A tyrosine on a helix of the YopE regulator, from Gammaproteobacteria, marks the site considered here, with leucines, a short strand and acidic side chains nearby. The binder is a helical minibinder of 77 residues.

Target sequence: MSQAYTLAINELYKALGLDQPNEVEEVISLQVGEMICHLTEHPADSLLMFSSLGAVTDFDVSLLLNNNMFSQELQKPEVAIDETSGNVILWNRQPLLNAYGQSLYRQLELLSQACDRLTGVESANTALAVEASSETQSQSEFSPTSFRV

Starting binder: SQPAARFLVKIFYQLAKQNKSLTKEGFEKGKAFMKEILKAEDSEVEKKFEEFIKKEKDKNVKEIAEKLLNIVRLHNQ

The two are predicted to dock like this:
């Protein structure tokens, strides 16, 4: 785990207005709406953000492929199928060298927007109307250390 | 509705969860304001935040709104 990665995580938390973490772990997990985003350095010198969208059998594979069209947005999220788990993985990545608060914020924002689009929650502005939302902090406990490639 | 405003709503929920001093009344007030932001045109969002912050007396609601306004301003550059 590089110093550049630790600084990037702290920059992202500052950009989100979140309290700085006491210790930056090799894999960080953030709850972003319904999405759980995992953040890690992979490969070296890059910040990877990824989320499991669920079993591939719940998706139209043609729509997943359409997501992967090339774009002027360099941080546009891509989808992959993890054959070991059978899950669709949504991910994007940027170099740590030039990463800063706003670019990290944009990376997460793009991931969240793609998650909403691919899982059909784009019209669910009703998240504000949900009275049964949980106020637990257990989301930070989803920091798996096994995501290394 | 706006994709950027939807993401701000998600950040609002995280900031509210993190703030242990925020009352239920304060949270509901923040929610109601975020509903207005979702309906607002992009050009009006910054002004609406400024007006809300100016009149808001709850320290915790005001702090959350100020953090969100900072995000909005960074995106308008």
């Amino acid at each position: 785990m590089s110093q550049a990665y630790t600084l990037a995580i702290n920059e992202l938390y500052k950009a989100l207005g979140l309290d700085q973490p006491n210790e930056v772990e090799e894999v960080i997990s953030l709850q972003v709406g319904e999405m759980i985003c995992h953040l890690t350095e992979h490969p070296a010198d890059s910040l990877l953000m990824f989320s499991s969208l669920g079993a591939v059998t719940d998706f139209d594979v043609s729509l997943l492929l359409n997501n992967n069209m090339f774009s002027q947005e360099l941080q546009k999220p891509e989808v992959a199928i993890d054959e070991t788990s059978g899950n669709v993985i949504l991910w994007n990545r940027q170099p740590l060298l030039n990463a800063y608060g706003q670019s990290l914020y944009r990376q997460l924002e793009l991931l969240s927007q793609a998650c909403d689009r691919l899982t059909g929650v784009e019209s669910a502005n009703t998240a504000l109307a949900v009275e049964a939302s949980s106020e637990t902090q257990s989301q930070s406990e989803f920091s798996p250390t096994s995501f290394r490639v | 509705s706006q994709p950027a405003a939807r993401f701000l709503v998600k950040i609002f929920y995280q900031l509210a969860k993190q703030n242990k001093s925020l009352t239920k009344e304060g949270f509901e007030k923040g929610k109601a304001f975020m509903k207005e932001i979702l309906k607002a045109e992009d050009s009006e969002v910054e002004k609406k935040f400024e007006e809300f912050i100016k009149k808001e007396k709850d320290k915790n609601v005001k702090e959350i709104a100020e953090k969100l306004l900072n995000i909005v301003r960074l995106h308008n550059q």

All structures and outcomes here are computed, so each verdict reflects a predicted interface and not an experiment. Each candidate makes swaps in the baseline, the best binder so far, and is compared with it.

Problem: In the starting binder, what follows from swapping Pro3 to Gln in helix 1 and Lys31 to Pro in helix 2?

Solution: The candidate ranks about level, so the baseline stays. Although the binder shifts, Gln3 rests against target Gln113 as proline did. Lys31 only grazed target Leu128 and Glu131, so there was probably little to lose.

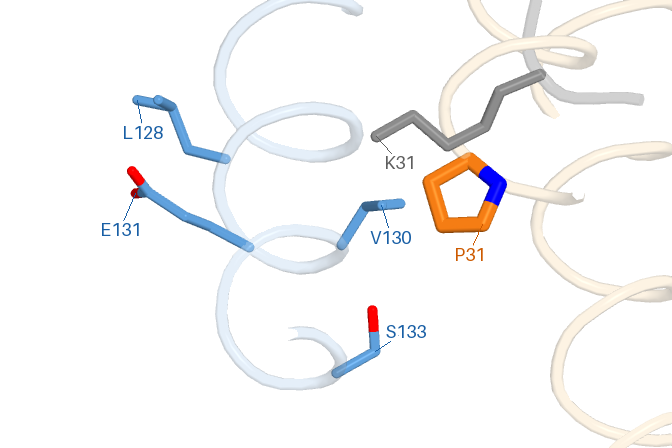
Lys31 to Pro near target Leu128 and Glu131, with the old side chain gray, the new one orange and target residues blue. The close-ups each come from a single predicted structure, whose polar contacts are dashed; the text follows the consensus of the predictions, so the two can differ.

Problem: How does the binder fare with Gln2 to Leu in helix 1 and Ile71 to Ala in helix 4?

Solution: It ranks far higher and becomes the baseline. Position 2 has no lasting contact either way. Ile71 lay against target Tyr105, whereas alanine just brushes target Ala15, Leu16 and Gly17. Binder Leu8 now reaches Tyr105, and binder Ile11 adds target Leu18 and Val32. The smaller side chain may let helix 1 settle closer, though neither swap is tested alone.

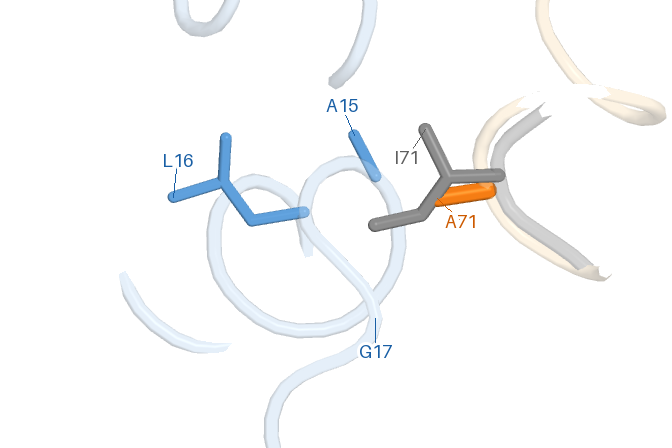
Ile71 to Ala beside target Ala15, Leu16 and Gly17, with the old binder laid onto the new pose.

Problem: What about Leu8 to Asp in helix 1, Lys31 to Gly, and His75 to Phe in helix 4?

Solution: Computed binding goes down sharply, and the binder cannot be placed reliably. In the baseline, Leu8 and His75 touch target Tyr105, His75 hydrogen-bonds to target Gln102 and the Ala15 backbone, and Lys31 pairs with target Glu131. Any of the swaps could be responsible.

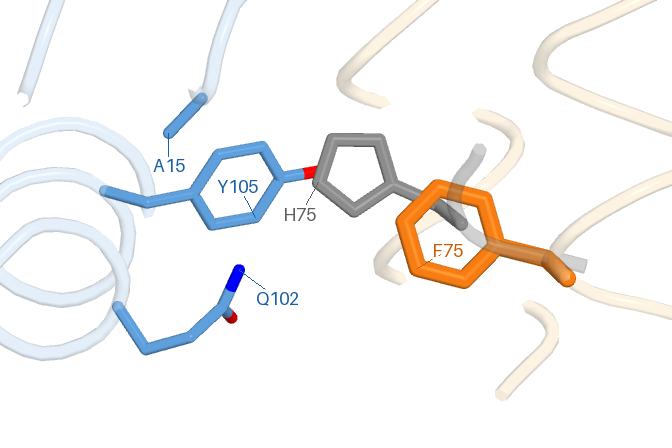
His75 to Phe near target Ala15, Gln102 and Tyr105.

Problem: Where does a candidate rank with Ile11 to Val in helix 1, Glu28 to His in helix 2, and His75 to Ile?

Solution: Far lower. The shorter Val11 no longer reaches target Val32, and Ile75 keeps target Tyr105 but cannot form histidine's hydrogen bonds. Position 28 stays off the target, making the other swaps likelier causes.

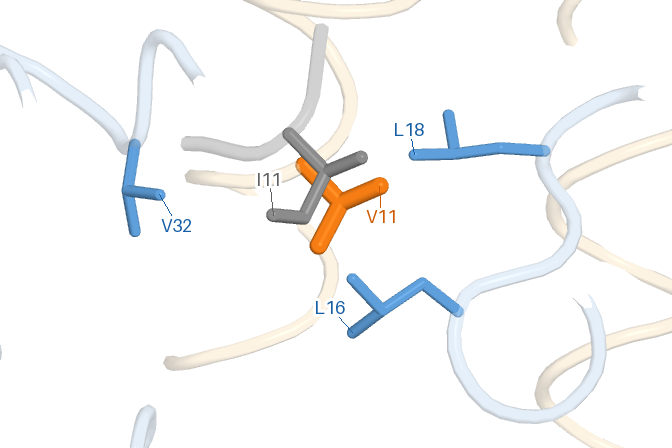
Ile11 to Val among target Leu16, Leu18 and Val32.

Problem: What comes of Leu15 to Arg in helix 1 with Ala71 to Leu?

Solution: The pair is predicted to impair binding greatly. Arg15 keeps contact with target Leu18 and adds a hydrogen bond to the target's Gly17 backbone, but the binder moves and its His75 loses target Gln102. Renewed bulk at position 71 may displace helix 4.

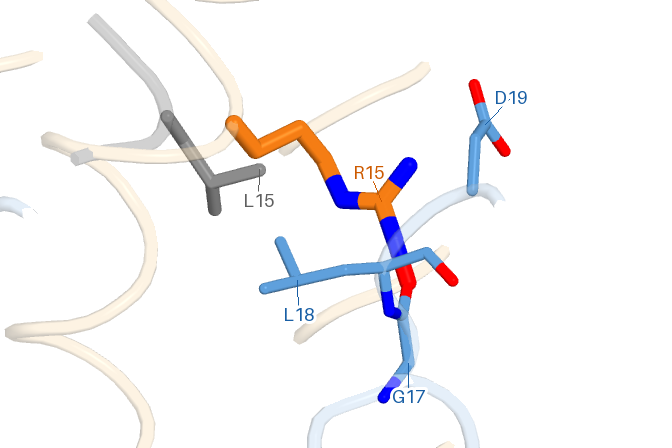
Leu15 to Arg beside target Gly17, Leu18 and Asp19.

Problem: How do Gln14 to Ser in helix 1 and His75 to Tyr affect the design?

Solution: They are predicted to be very harmful. Ser14 retains a hydrogen bond to the backbone of target Gln31 but gives up packing against that strand. Tyr75 touches target Tyr105 without histidine's hydrogen bonds. New contacts from binder Gln18 to target Leu18 and Asp19 apparently cannot compensate.

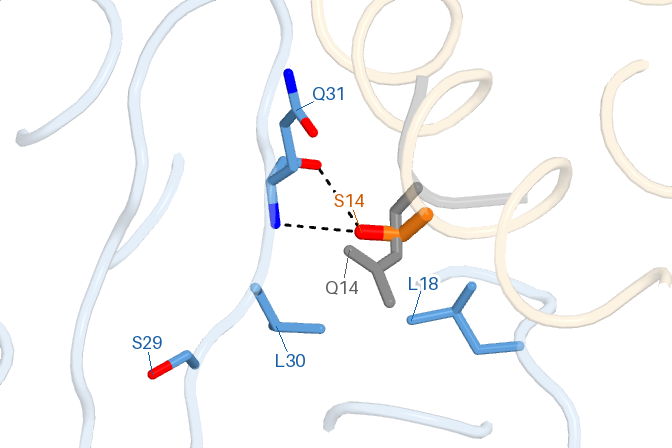
Gln14 to Ser near target Leu18, Leu30 and Gln31.

Problem: Consider Leu8 to Met, Ile11 to Arg and, in helix 2, Leu38 to Met. What happens?

Solution: The candidate ranks far lower, with no dependable placement on the target. Ile11 sat among target Leu16, Leu18 and Val32, a greasy patch that would plausibly reject a charged arginine. The methionines may also contribute.

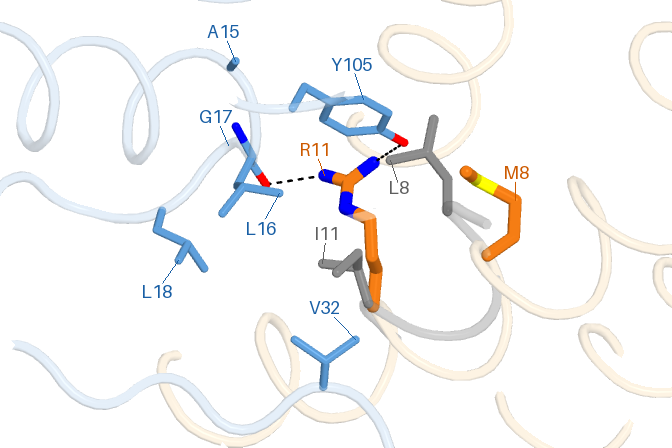
Ile11 to Arg and Leu8 to Met near target Leu16, Leu18, Val32 and Tyr105.

Problem: What is the effect of Ala4 to Ser, Gln14 to Leu and Lys17 to Arg, all in helix 1?

Solution: They are predicted to be harmless, but are not kept. Leu14 loses the hydrogen bonds to the target's Gln31 backbone, while Arg17 gains one. The binder shifts, its Arg6 pairing with target Asp116 and its Leu8 leaving target Tyr105. Gains and losses seem to cancel.

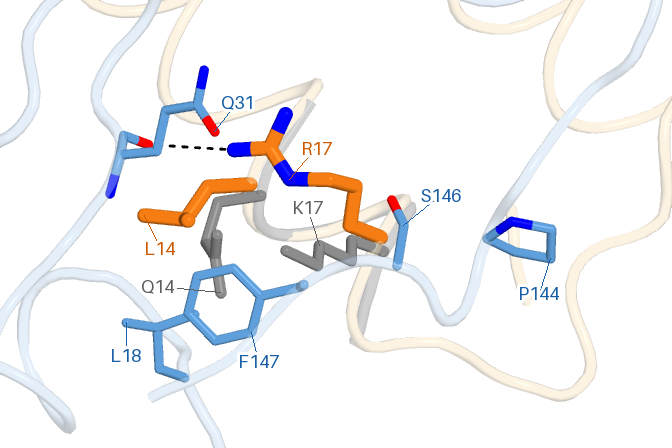
Gln14 to Leu and Lys17 to Arg near target Leu18 and Gln31, with the old binder laid onto the new pose.

Problem: How does a candidate do with Phe7 to Gln and Gln14 to Ile in helix 1, plus Lys67 to Glu in helix 4?

Solution: Predicted binding falls steeply, and the binder's position becomes uncertain. Phe7 nestled among target Leu16, Val32, Tyr105 and Leu108, where polar glutamine is probably a poor substitute. Lys67 formed a salt bridge with target Asp19, which glutamate could repel. The three effects cannot be separated.

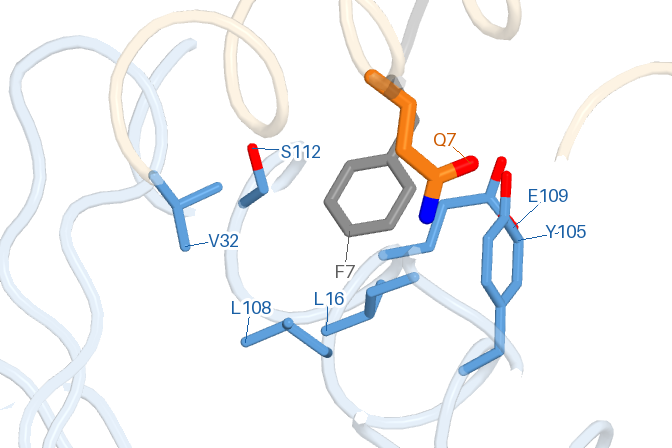
Phe7 to Gln among target Leu16, Val32, Tyr105 and Leu108, with the variant laid onto the earlier pose.

Problem: What results from Tyr13 to Leu in helix 1 and Met34 to Tyr in helix 2?

Solution: The ranking hardly moves, and the baseline stays. Leu13 keeps target Gln31 but leaves target Gly33 and Leu128, and position 34 loses its faint touch on Leu128. These contacts look dispensable, though a new hydrogen bond from binder Lys17 to Gln31 may offset them.

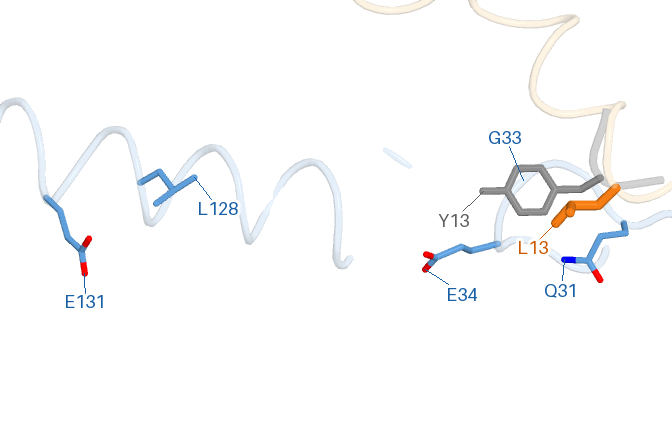
Tyr13 to Leu near target Gln31, Gly33 and Leu128.

Problem: And with Leu8 to Asn and Gln14 to Glu?

Solution: Computed binding is about unchanged, so neither is carried forward. Asn8 still lies against target Tyr105 and adds a hydrogen bond to it, while Glu14 keeps target Leu18, Leu30 and a bond to the Gln31 backbone. Both seem able to cover their predecessors' roles.

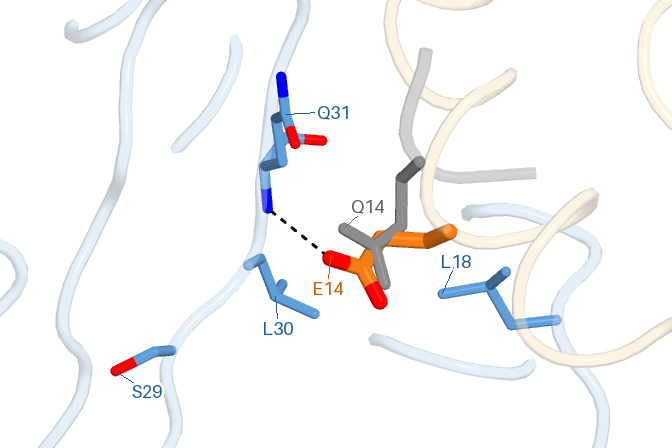
Gln14 to Glu beside target Leu18, Leu30 and Gln31.

Problem: What do Met34 to Leu and His75 to Ile do together?

Solution: They are predicted to diminish binding greatly. Ile75 touches target Tyr105 but forfeits the hydrogen bonds to target Ala15 and Gln102. Met34 scarcely met the target and has already tolerated replacement, which points to the loss of polar contacts at position 75.

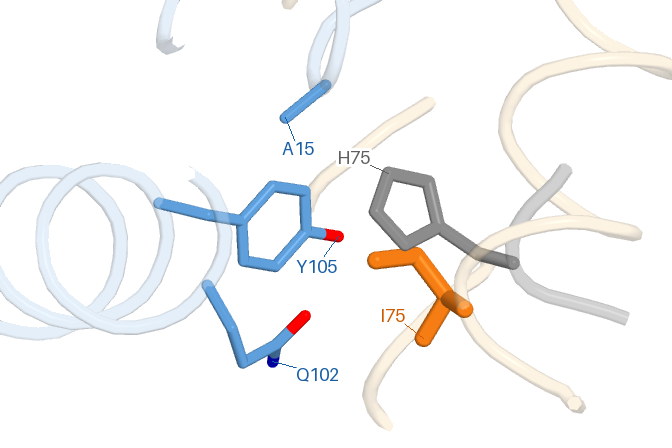
His75 to Ile near target Ala15, Gln102 and Tyr105.

Problem: How does the design respond to Phe7 to Ala, Leu8 to Ile and Ile11 to Asn?

Solution: It ranks far lower. Ala7 cannot reach target Leu16, Val32 or Leu108, and Asn11 trades packing against Leu16 and Val32 for a hydrogen bond to the Leu16 backbone. Ile8 still meets target Tyr105. The hydrophobic center appears hollowed out, and binder His75 also loses target Gln102.

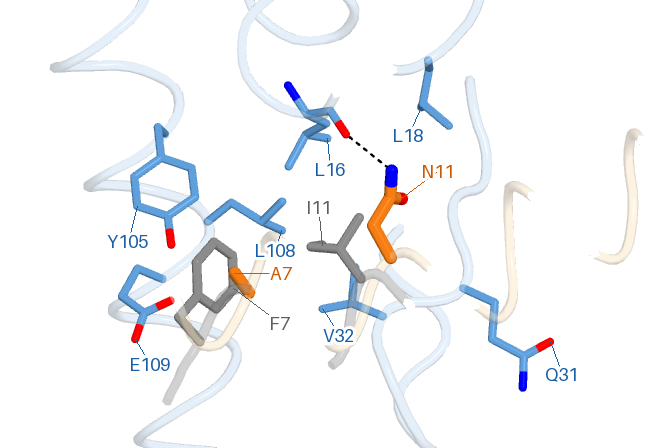
Phe7 to Ala and Ile11 to Asn among target Leu16, Val32, Tyr105 and Leu108.

Problem: What is predicted for Ile11 to Phe with Tyr13 to His?

Solution: Computed binding goes down. Phe11 keeps isoleucine's partners and adds target Leu108, but His13 retains only target Gln31, and binder Gln14 loses its main-chain hydrogen bond to that residue. The larger ring at position 11 may nudge the helix off the strand, so extra contact need not help.

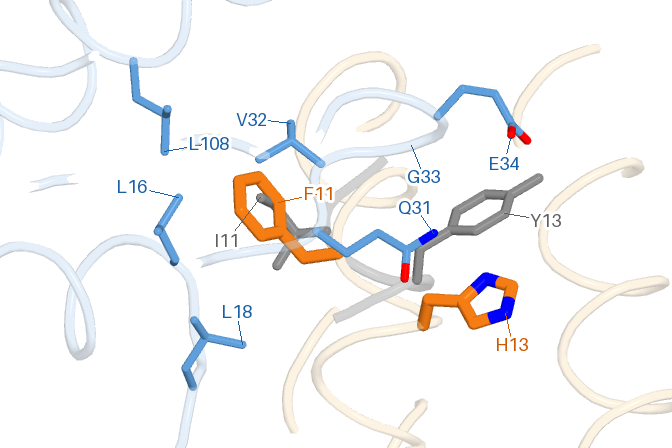
Ile11 to Phe and Tyr13 to His near target Leu16, Gln31, Val32 and Leu108.

Problem: Where do Leu15 to Ile and Lys67 to His leave the design?

Solution: It ranks lower. Ile15 touches target Leu18 as leucine did, while His67 exchanges the salt bridge with target Asp19 for a hydrogen bond to the target's Gly17 backbone, and the binder shifts. Losing the positive charge is a plausible cause.

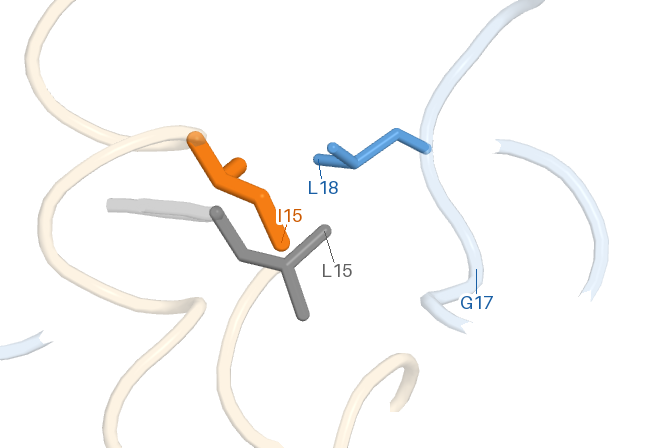
Leu15 to Ile beside target Gly17 and Leu18.

Problem: What happens with Ile11 to Leu and Leu38 to Ile?

Solution: These swaps are predicted to impair binding. Leu11 loses target Leu18, and Ile38 only skims target Asn125, against which leucine rested. Size and hydrophobicity are preserved, so the branching of the side chains seems to matter.

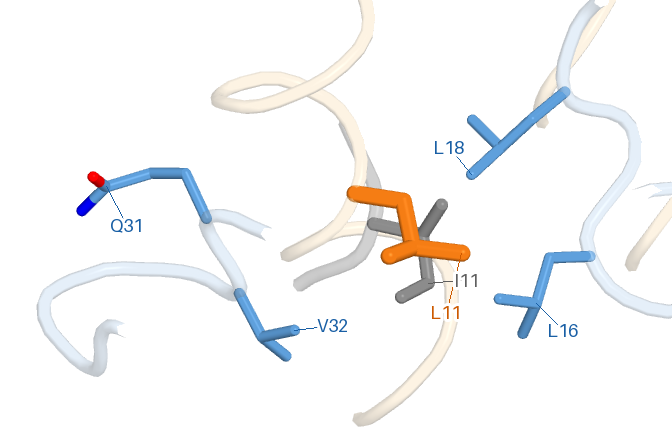
Ile11 to Leu among target Leu16, Leu18 and Val32.

Problem: How does a candidate compare with Arg6 to Leu in helix 1, Leu15 to Thr and Leu38 to Ser in place?

Solution: The trio is predicted to be harmful. Thr15 hardly reaches target Leu18, and positions 6 and 38 lose touch with the target. As the binder moves, its Leu8 leaves target Tyr105 and its Ile11 leaves Leu18. Thinner packing probably outweighs the new contacts of binder Gln18.

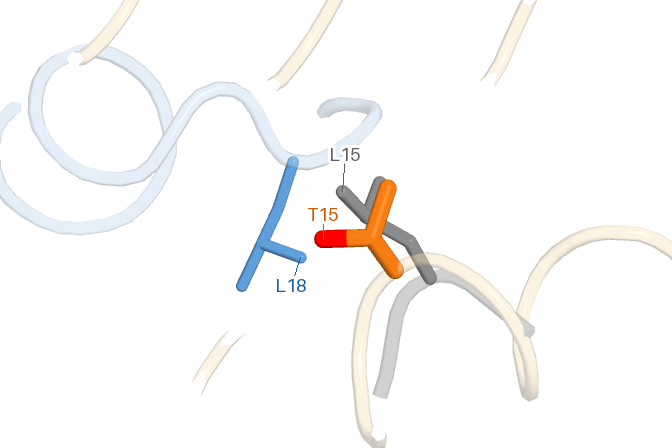
Leu15 to Thr beside target Leu18, with the old binder laid onto the new pose.

Problem: What follows from Lys17 to Ala, Gly30 to Val in helix 2, and Ala71 to Leu?

Solution: Computed binding drops a long way. Positions 17 and 30 had little or no contact to lose. Leu71 presses on target Leu16 and Gly17, and binder His75 loses its bond to target Gln102. Both Leu71 candidates share that loss, strengthening the inference that this position needs to be small.

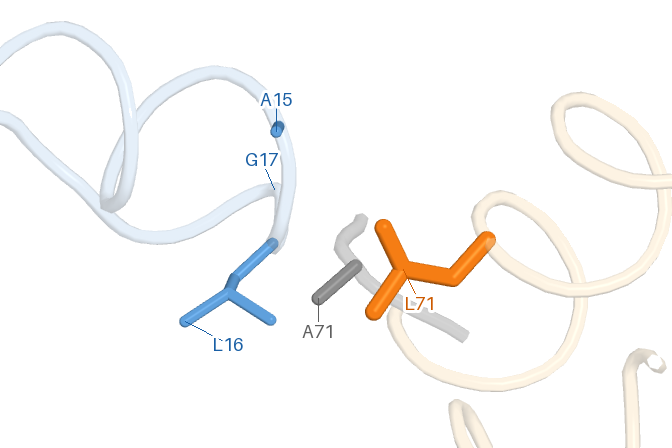
Ala71 to Leu beside target Ala15, Leu16 and Gly17.

Problem: What comes of Tyr13 to Glu, Leu15 to Ile and His75 to Arg?

Solution: The combination is predicted to improve binding and becomes the baseline. Arg75 lies against target Tyr105, bonds through its backbone to target Gln102 and forms a salt bridge with target Glu109, despite the like charge of target Arg106 nearby. The binder shifts: Glu13 only grazes target Gly33, Ile15 moves to target Gly17, and binder Gln18 bonds to the target's Asp19 backbone, while binder Leu8 and Ile11 shed some packing. Arginine may succeed by supplying new polar contacts for those histidine made, though its effect is not isolated.

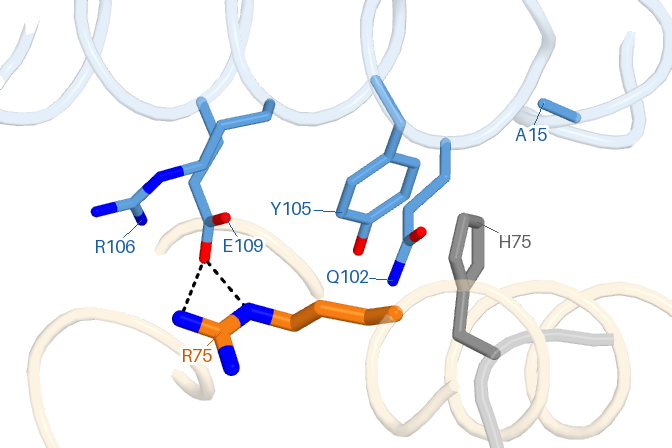
His75 to Arg near target Gln102, Tyr105, Arg106 and Glu109.

This candidate is the best overall. It carries Gln2 to Leu, Tyr13 to Glu, Leu15 to Ile, Ile71 to Ala and His75 to Arg, ranks far higher than the start, and has a confidently predicted interface.

Final binder: SLPAARFLVKIFEQIAKQNKSLTKEGFEKGKAFMKEILKAEDSEVEKKFEEFIKKEKDKNVKEIAEKLLNAVRLRNQ

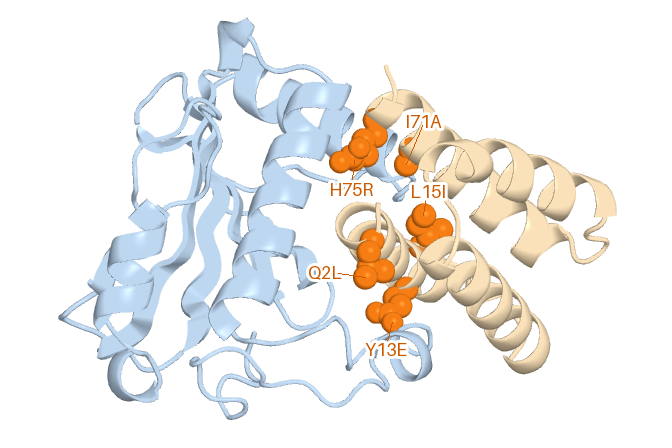
The final complex, with the target pale blue, the binder pale orange and side chains that differ from the start as orange spheres.

Against this target, the predictions favor a hydrophobic center on binder helix 1, with Phe7 among target Leu16, Val32, Tyr105 and Leu108, and Ile11 beside it. Every candidate replacing either ranks lower, though always with other swaps present. Polar residues border that center: binder Lys10, never varied, pairs with target Asp116, and binder Gln14 and Gln18 bond to the target backbone. Binder positions 8, 13 and 14 accept some substitutions, while position 15 holds leucine or isoleucine in the better designs.

On helix 4, the predictions favor a small residue at 71, probably lysine at 67, and arginine or histidine at 75, where the side chain can both lie against target Tyr105 and make polar contacts. They argue against bulk at 71, against isoleucine, phenylalanine or tyrosine at 75, and against smaller or polar side chains at 7 and 11.